# Nanobody side chains at the surface of 5-formyltetrahydrofolate cyclo-ligase

The target was bacterial 5-formyltetrahydrofolate cyclo-ligase.

Target sequence: MDEMTDKREIRKRIMTIRNAMPTEAIAAKSREIVRRLMELREIREASTLMVFLNFGSEVVTDGLIEWGWAAGNRIVVPLCHPESREMTPCLIDSFNELETGHYGIREPKADQPRVVTPGEIDAVLVPAVAFDRRGYRVGYGGGYYDRFLPKAPRAARIGAVFACQIVPEVPTGLYDAKAQRIVTEEGIIVPADERRLPV

Starting nanobody: QVQLVESGGGLVQAGGTLKLSCAASGSTFNIIHMAWYRQAPGKQRELVASINSEGIIKYADSVKGRFTISKDNAENTLYLRMNSLKPEDTAVYYCKAAVLLDRSAAEYWGQGTQVTVSS

This is the structural model for those sequences.
Amino acid sequence: MDEMTDKREIRKRIMTIRNAMPTEAIAAKSREIVRRLMELREIREASTLMVFLNFGSEVVTDGLIEWGWAAGNRIVVPLCHPESREMTPCLIDSFNELETGHYGIREPKADQPRVVTPGEIDAVLVPAVAFDRRGYRVGYGGGYYDRFLPKAPRAARIGAVFACQIVPEVPTGLYDAKAQRIVTEEGIIVPADERRLPV
Amino acid sequence: QVQLVESGGGLVQAGGTLKLSCAASGSTFNIIHMAWYRQAPGKQRELVASINSEGIIKYADSVKGRFTISKDNAENTLYLRMNSLKPEDTAVYYCKAAVLLDRSAAEYWGQGTQVTVSS
């Protein structure tokens, strides 16, 4: 079974589980994830933080965004370009700078986006369908983060998913980028090669 | 990629019934919206009925009470049951799916199926 078939099976299984979660459970688990994110050193020390705008049954990120503004962080959200499958990181200072598309997806208003250079980003919150404990992910199949993350090489890559989205093993290619932290409502996963302690 | 294949069209007398099917294949796990559209000769394509991932259904006023949209999630198939068909329902009927690709939706269309209602 090839890599594409394995990822498709993981996506189907995990999305069925996540989409079955009640709204109240999503909200409660998201609050716990946000609480853990606010305690994470890579988040607390970030001046410029890139955060995804949740959709559907995803982790709700609004609380992290509001905390970041209150803490004086620059909050950056993705503006997607479907033709190229690229993301432009855009600074926002309020939710009023967003527009809601036909399908309920929020994004920065495209007429005058406040573009941030990817190299300025200190941490990126990475969405996924699944992560394994090594830090590898199965995305939604658009390749947006796979194209974006190499442009922000110094940014800490932090996965934010529910515990039900953690799988034993993700099919990987040689050059797949991995998360350095994965935060769930049950705890923080630190992949083995990211567990460097002070010497 | 999602592929959509419509079937079930044909010729029917006024007052008759047809059931359209739209089979979705490929990366269907993240379909967030599906819809039927129709386009009569010389007219713009118009929404007939839609269903989102929460099961919220919308109908065009011209078909309310006569048409029923439904989705079989296990088979990834969208249906349109059309009752009490009228000559003005004659059109090519298209299936559309919106797929969430990370932070944006991509739209996919079927090839269409012809419905012809004779008076």

All structures and binding effects here are computed estimates that only experiments could confirm.

## CDR1 and the target's N-terminal helix

After the first step, F29V with I32W (numbered sequentially along the chain), predicted affinity was far lower. In the binder's CDR1, Phe29 had rested against target Arg11, Met15 and Tyr140, and Ile32 against target Phe55 and Tyr103. The variant could not be placed reliably on the target, so either shrinking one side chain or enlarging the other could have been responsible.

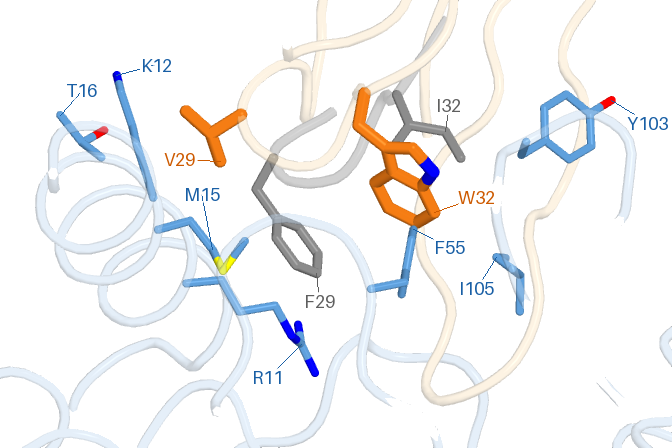
F29V and I32W near target Arg11, Met15, Phe55 and Tyr103, with old side chains gray, new ones orange and target residues blue. Throughout, dashed lines are the polar contacts of just the one model drawn; the text goes by what most predictions agree on, which may be fewer bonds.

F29M with N30R, again made on the starting design, was a large predicted loss for binding. Binder Phe29 and Asn30 had both touched target Tyr140, and no dependable bound structure emerged without them. Methionine lacks the flat ring, and arginine may have been unwelcome near the positive Arg11 and Lys12 of the target helix.

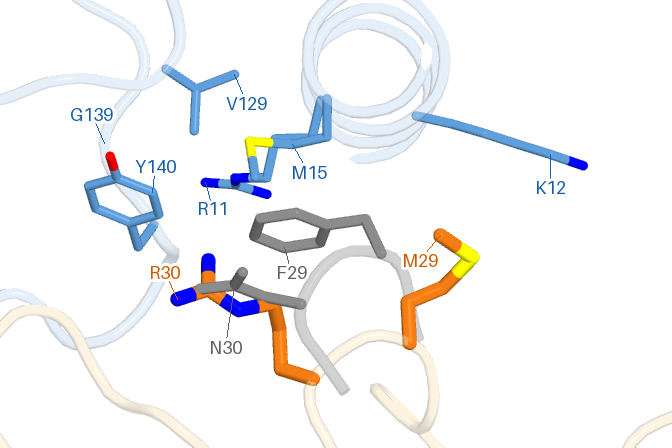
F29M and N30R beside target Arg11, Lys12, Met15 and Tyr140.

## The CDR3 tip and neighboring CDR1

The thing to know about D102E was that it left the modelled interaction about the same. Binder Asp102 lay against target Tyr140 and Tyr144 and hydrogen-bonded to the latter's backbone. The longer glutamate kept all this and also reached the backbone of target Tyr145, but binder Leu101 lost target Gly142 and binder Arg103 lost target Pro127. These effects may have cancelled, and the starting design stayed.

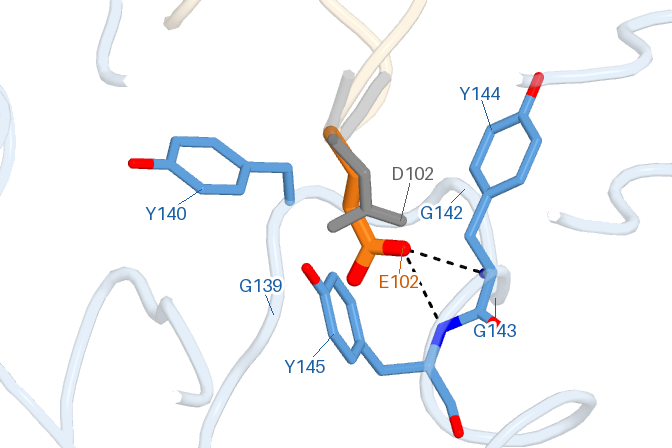
D102E among target Tyr140, Gly142, Tyr144 and Tyr145.

After H33Y and R103G, computed affinity was higher, making this the best design so far. Binder Tyr33 kept histidine's contact with target Tyr103 and added both packing and a hydrogen bond with target His102.

Binder Arg103 had reached among target Phe52, Pro78, Cys80 and Pro127, bonding to the Leu53 backbone and forming a salt bridge with Glu58. Glycine only grazed target Cys80 and Ile105. Nearby, binder Leu101 gained target Tyr144, while Asp102 gained target Tyr145 and lost its backbone hydrogen bond. The benefit could have come from the tyrosine, from glycine letting the loop settle differently, or from both.

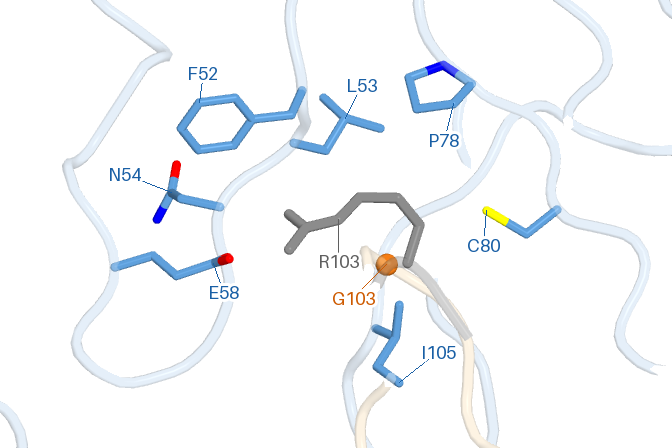
R103G with target Phe52, Leu53, Glu58, Pro78, Cys80 and Ile105.

On that new background, D102I was a large loss for predicted binding. Isoleucine kept aspartate's contacts with target Tyr140, Tyr144 and Tyr145 and added Cys80, while binder Phe29 shifted from target Tyr140 to Lys12. A greasy side chain probably suited this site poorly, since the target's backbone offered polar partners there.

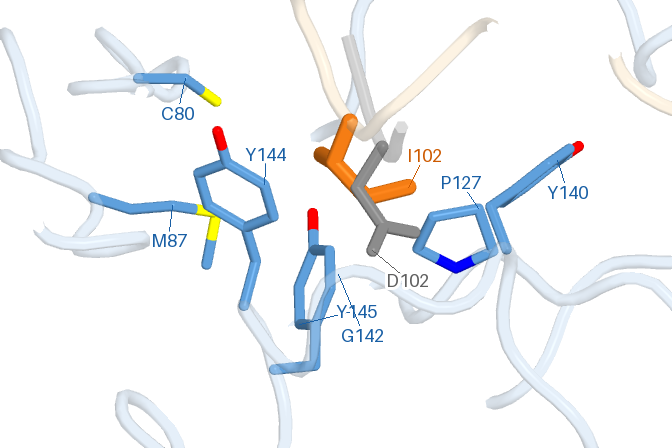
D102I near target Cys80, Tyr140, Tyr144 and Tyr145.

What mattered about D102E with G103F was that it weakened the predicted interaction. Binder Glu102 added a hydrogen bond to the backbone of target Gly142, and Phe103 filled the space by target Pro78, Cys80, Met87, Tyr144 and Tyr145. Binder Leu101, however, lost target Tyr144. Since D102E had been neutral earlier, albeit on another background, the phenylalanine was the likelier cause.

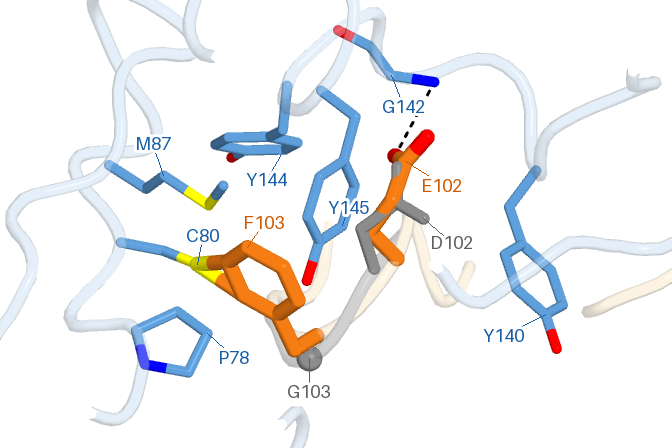
D102E and G103F with target Pro78, Cys80, Met87, Gly142 and Tyr144.

After F29Y and I32W, expected affinity was far lower, and the model gave no trustworthy arrangement of the complex. Tyrosine added a hydroxyl to the binder ring that had lain against target Met15, and tryptophan added bulk where Ile32 had met target Phe55. Both steps containing I32W had fared badly, but both also replaced Phe29.

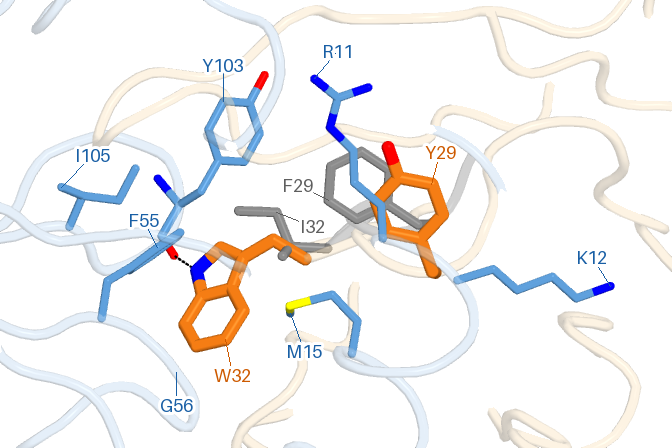
F29Y and I32W beside target Arg11, Met15, Phe55 and Tyr103.

G103V with E107D was a heavy loss for modelled binding. Binder Val103 touched target Pro78 and Cys80, while the shorter Asp107 kept glutamate's hydrogen bond to target Tyr103 but no longer packed against it. Binder Asp102 gained hydrogen bonds to the backbone of target Tyr140, Gly143 and Tyr144, yet lost Tyr145, and binder Leu101 again lost target Tyr144. The new bonds apparently could not repay the lost packing.

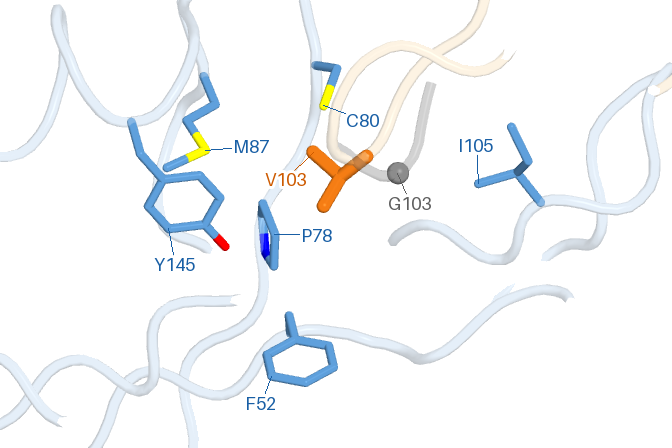
G103V near target Phe52, Pro78, Cys80 and Met87.

The point about D102Y was that it greatly weakened the computed interaction. The tyrosine kept target Tyr140 and Tyr145 but exchanged Tyr144 for Pro127, and binder Leu101 came away from target Gly142. Together with D102I, this suggested that the site preferred an acidic side chain to a larger uncharged one.

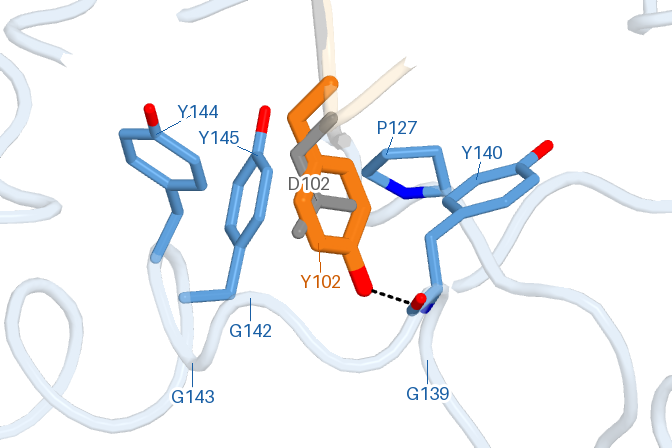
D102Y among target Pro127, Tyr140, Gly142, Tyr144 and Tyr145.

After I32L and D102G, predicted affinity fell a long way, with no reliable complex to inspect. Leucine moved the branch point of the binder side chain facing target Phe55, and glycine removed the one lying among target Tyr140, Tyr144 and Tyr145. Losing the acid fitted the earlier pattern, though the leucine could also have contributed.

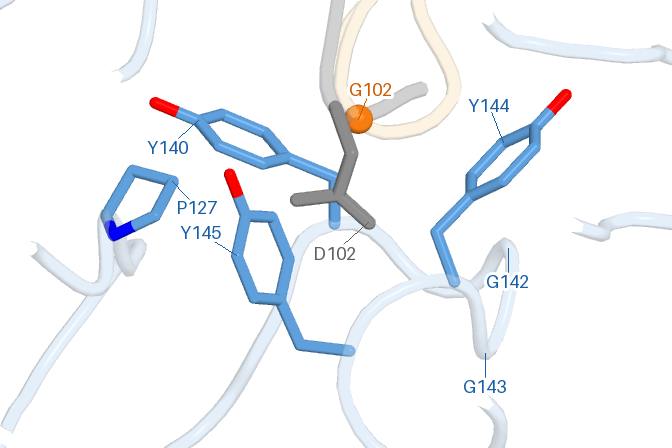
D102G beside target Tyr140, Tyr144 and Tyr145.

## CDR2, CDR3 and the CDR1 edge

I56T with V99T was a predicted gain for binding and became the best design so far. Neither binder position, 56 in CDR2 or 99 in CDR3, made lasting contact with the target before or after, although neighboring Leu100 now reached target Tyr140. Threonine keeps a branched shape while adding polarity, so it may have adjusted the loops indirectly. The contacts explained little beyond that, and both changes were carried forward.

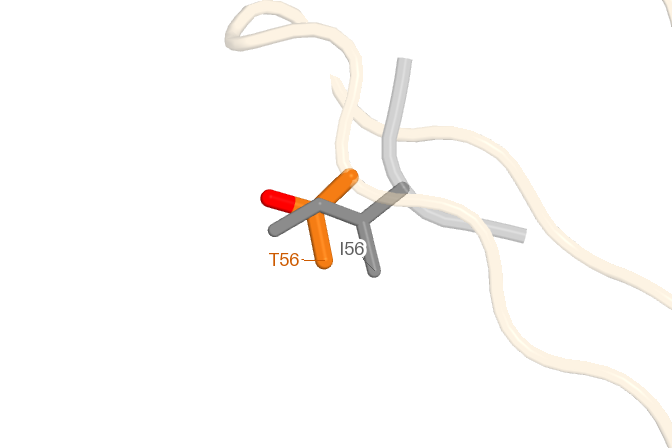
I56T, with no target residue close enough to be drawn.

The thing to know about G103I was that it sharply weakened the modelled interaction. Isoleucine pressed against target Pro78, Cys80, Met87 and Tyr144, and binder Asp102 gained hydrogen bonds to the target backbone, but binder Leu101 lost target Tyr140 and Tyr144. This step isolated position 103 and suggested that filling the space beside it cost the loop a better fit elsewhere.

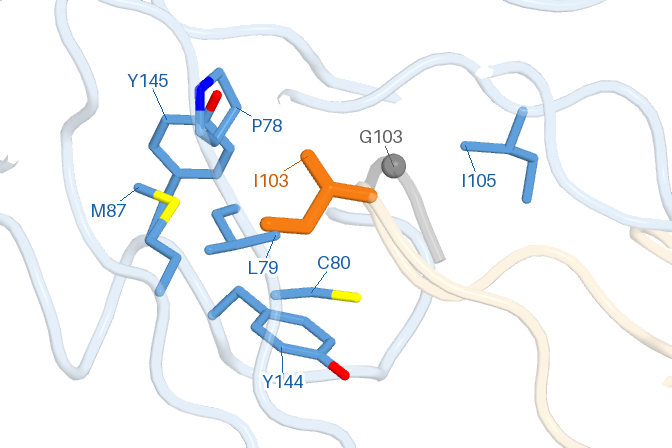
G103I with target Pro78, Cys80, Met87 and Tyr144.

After I32L and L101F, computed affinity was much lower. Binder Ile32 had touched target Phe55, and Leu101 had covered target Tyr140, Gly142 and Tyr144. The variant's position was too uncertain to read new contacts from. Both changes kept hydrophobic character, so shape or size was the more plausible problem.

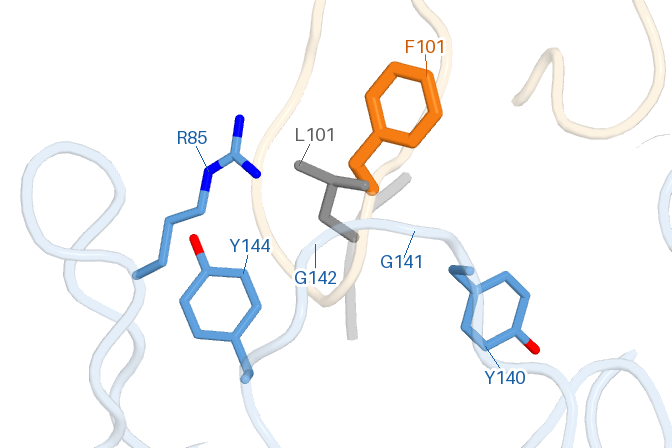
L101F near target Arg85, Tyr140, Gly142 and Tyr144.

L101V with D102S was a large loss for expected binding. The binder's shorter Val101 still met target Gly142 and Tyr144 but fell short of Tyr140. Binder Ser102 kept the contacts with target Tyr144 and Tyr145, without aspartate's charge. Reduced reach, the missing acid or both could have accounted for the drop.

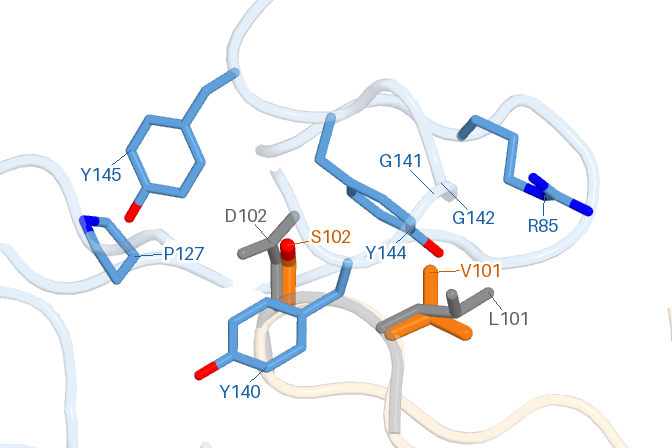
L101V and D102S beside target Tyr140, Gly142, Tyr144 and Tyr145.

The upshot of F29Y with G103R was a far weaker predicted interaction. Binder Tyr29 touched target Arg11 and Lys12, giving up phenylalanine's hold on Met15 and Tyr140. The restored binder Arg103 recovered its salt bridge to target Glu58 and its bond to the Leu53 backbone, but binder Leu101 lost target Tyr140 and Tyr144. The two effects could not be separated, though every replacement of Gly103 had coincided with Leu101 leaving target Tyr144.

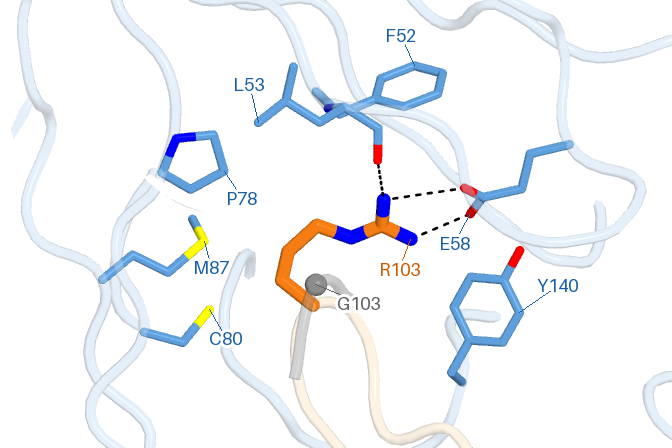
G103R with target Leu53, Glu58, Pro78 and Cys80.

## Around target Phe55, Tyr103 and Tyr140

After L100F, modelled affinity was higher, and this became the best design so far. Binder Phe100 retained leucine's contacts with target Phe55, Ile105 and Tyr140 and extended to Glu58. As the only change, it earned the credit, probably because a broad ring filled this largely aromatic, hydrophobic site more fully without displacing its neighbors.

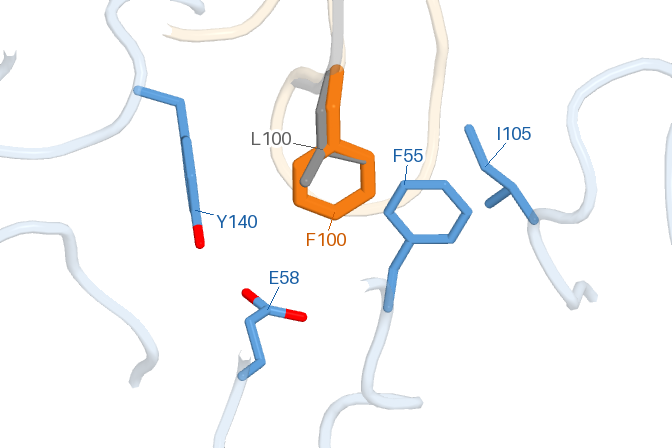
L100F among target Phe55, Glu58, Ile105 and Tyr140.

Y33K with A105V was a loss for computed binding. Binder Lys33 still touched target Tyr103 but lost tyrosine's packing and hydrogen bond with target His102. Binder Val105 met target Tyr103 just as alanine had. The contacts therefore pointed toward position 33, without clearing the valine.

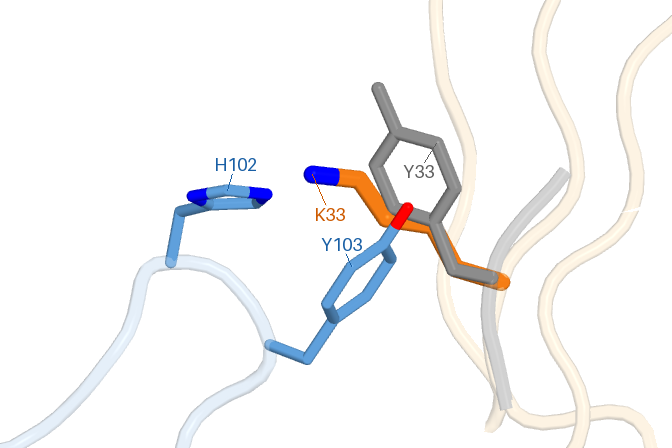
Y33K beside target His102 and Tyr103.

The thing to know about F29M with L101F was that it greatly weakened the predicted interaction. Binder Met29 touched target Lys12 and Met15 but lost Arg11 and Tyr140. Binder Phe101 kept leucine's partners and added target Arg85 and Gly141, while binder Asn30 gained a hydrogen bond to the backbone of target Tyr140. Either these additions could not offset losing Phe29, or the larger ring at 101 was itself a poor fit.

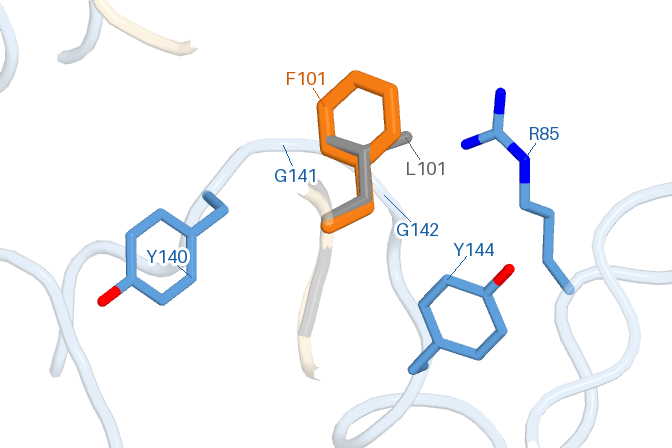
L101F with target Arg85, Tyr140, Gly141, Gly142 and Tyr144.

## The whole interface

The best design overall carried H33Y, I56T, V99T, L100F and R103G. It was predicted to bind far better than the starting nanobody, and its interface was modelled with confidence.

Final sequence: QVQLVESGGGLVQAGGTLKLSCAASGSTFNIIYMAWYRQAPGKQRELVASINSEGTIKYADSVKGRFTISKDNAENTLYLRMNSLKPEDTAVYYCKAATFLDGSAAEYWGQGTQVTVSS

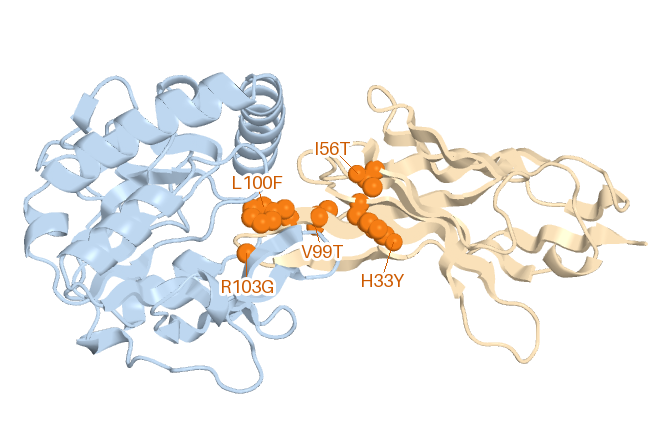
The final complex, with the target pale blue, the binder pale orange and side chains that differ from the start as orange spheres.

The predictions favored aromatic binder side chains at three places: Phe29 against target Arg11, Met15 and Tyr140, Tyr33 against target His102 and Tyr103, and Phe100 among target Phe55, Ile105 and Tyr140. Beside them, they favored keeping the aliphatic Ile32 and Leu101, with threonines at 56 and 99 outside the contact surface. Of these positions, only 100 was changed on its own.

At the CDR3 tip, the predictions favored an acid at binder position 102, facing target Tyr140, Tyr144 and Tyr145, followed by glycine at 103. Target Tyr103 was another hub, with hydrogen bonds from binder Lys96 and Glu107 and packing from Ala98 and Ala105, while binder Ser104 hydrogen-bonded to target Tyr144.

The changes to avoid, by these predictions, were uncharged residues at 102, added bulk at 103 and, with less certainty about individual blame, replacements of Phe29, Ile32, Tyr33, Leu101 or Glu107. An extra hydrogen bond or salt bridge was a poor guide to predicted binding when existing packing against the target's tyrosines was lost along the way.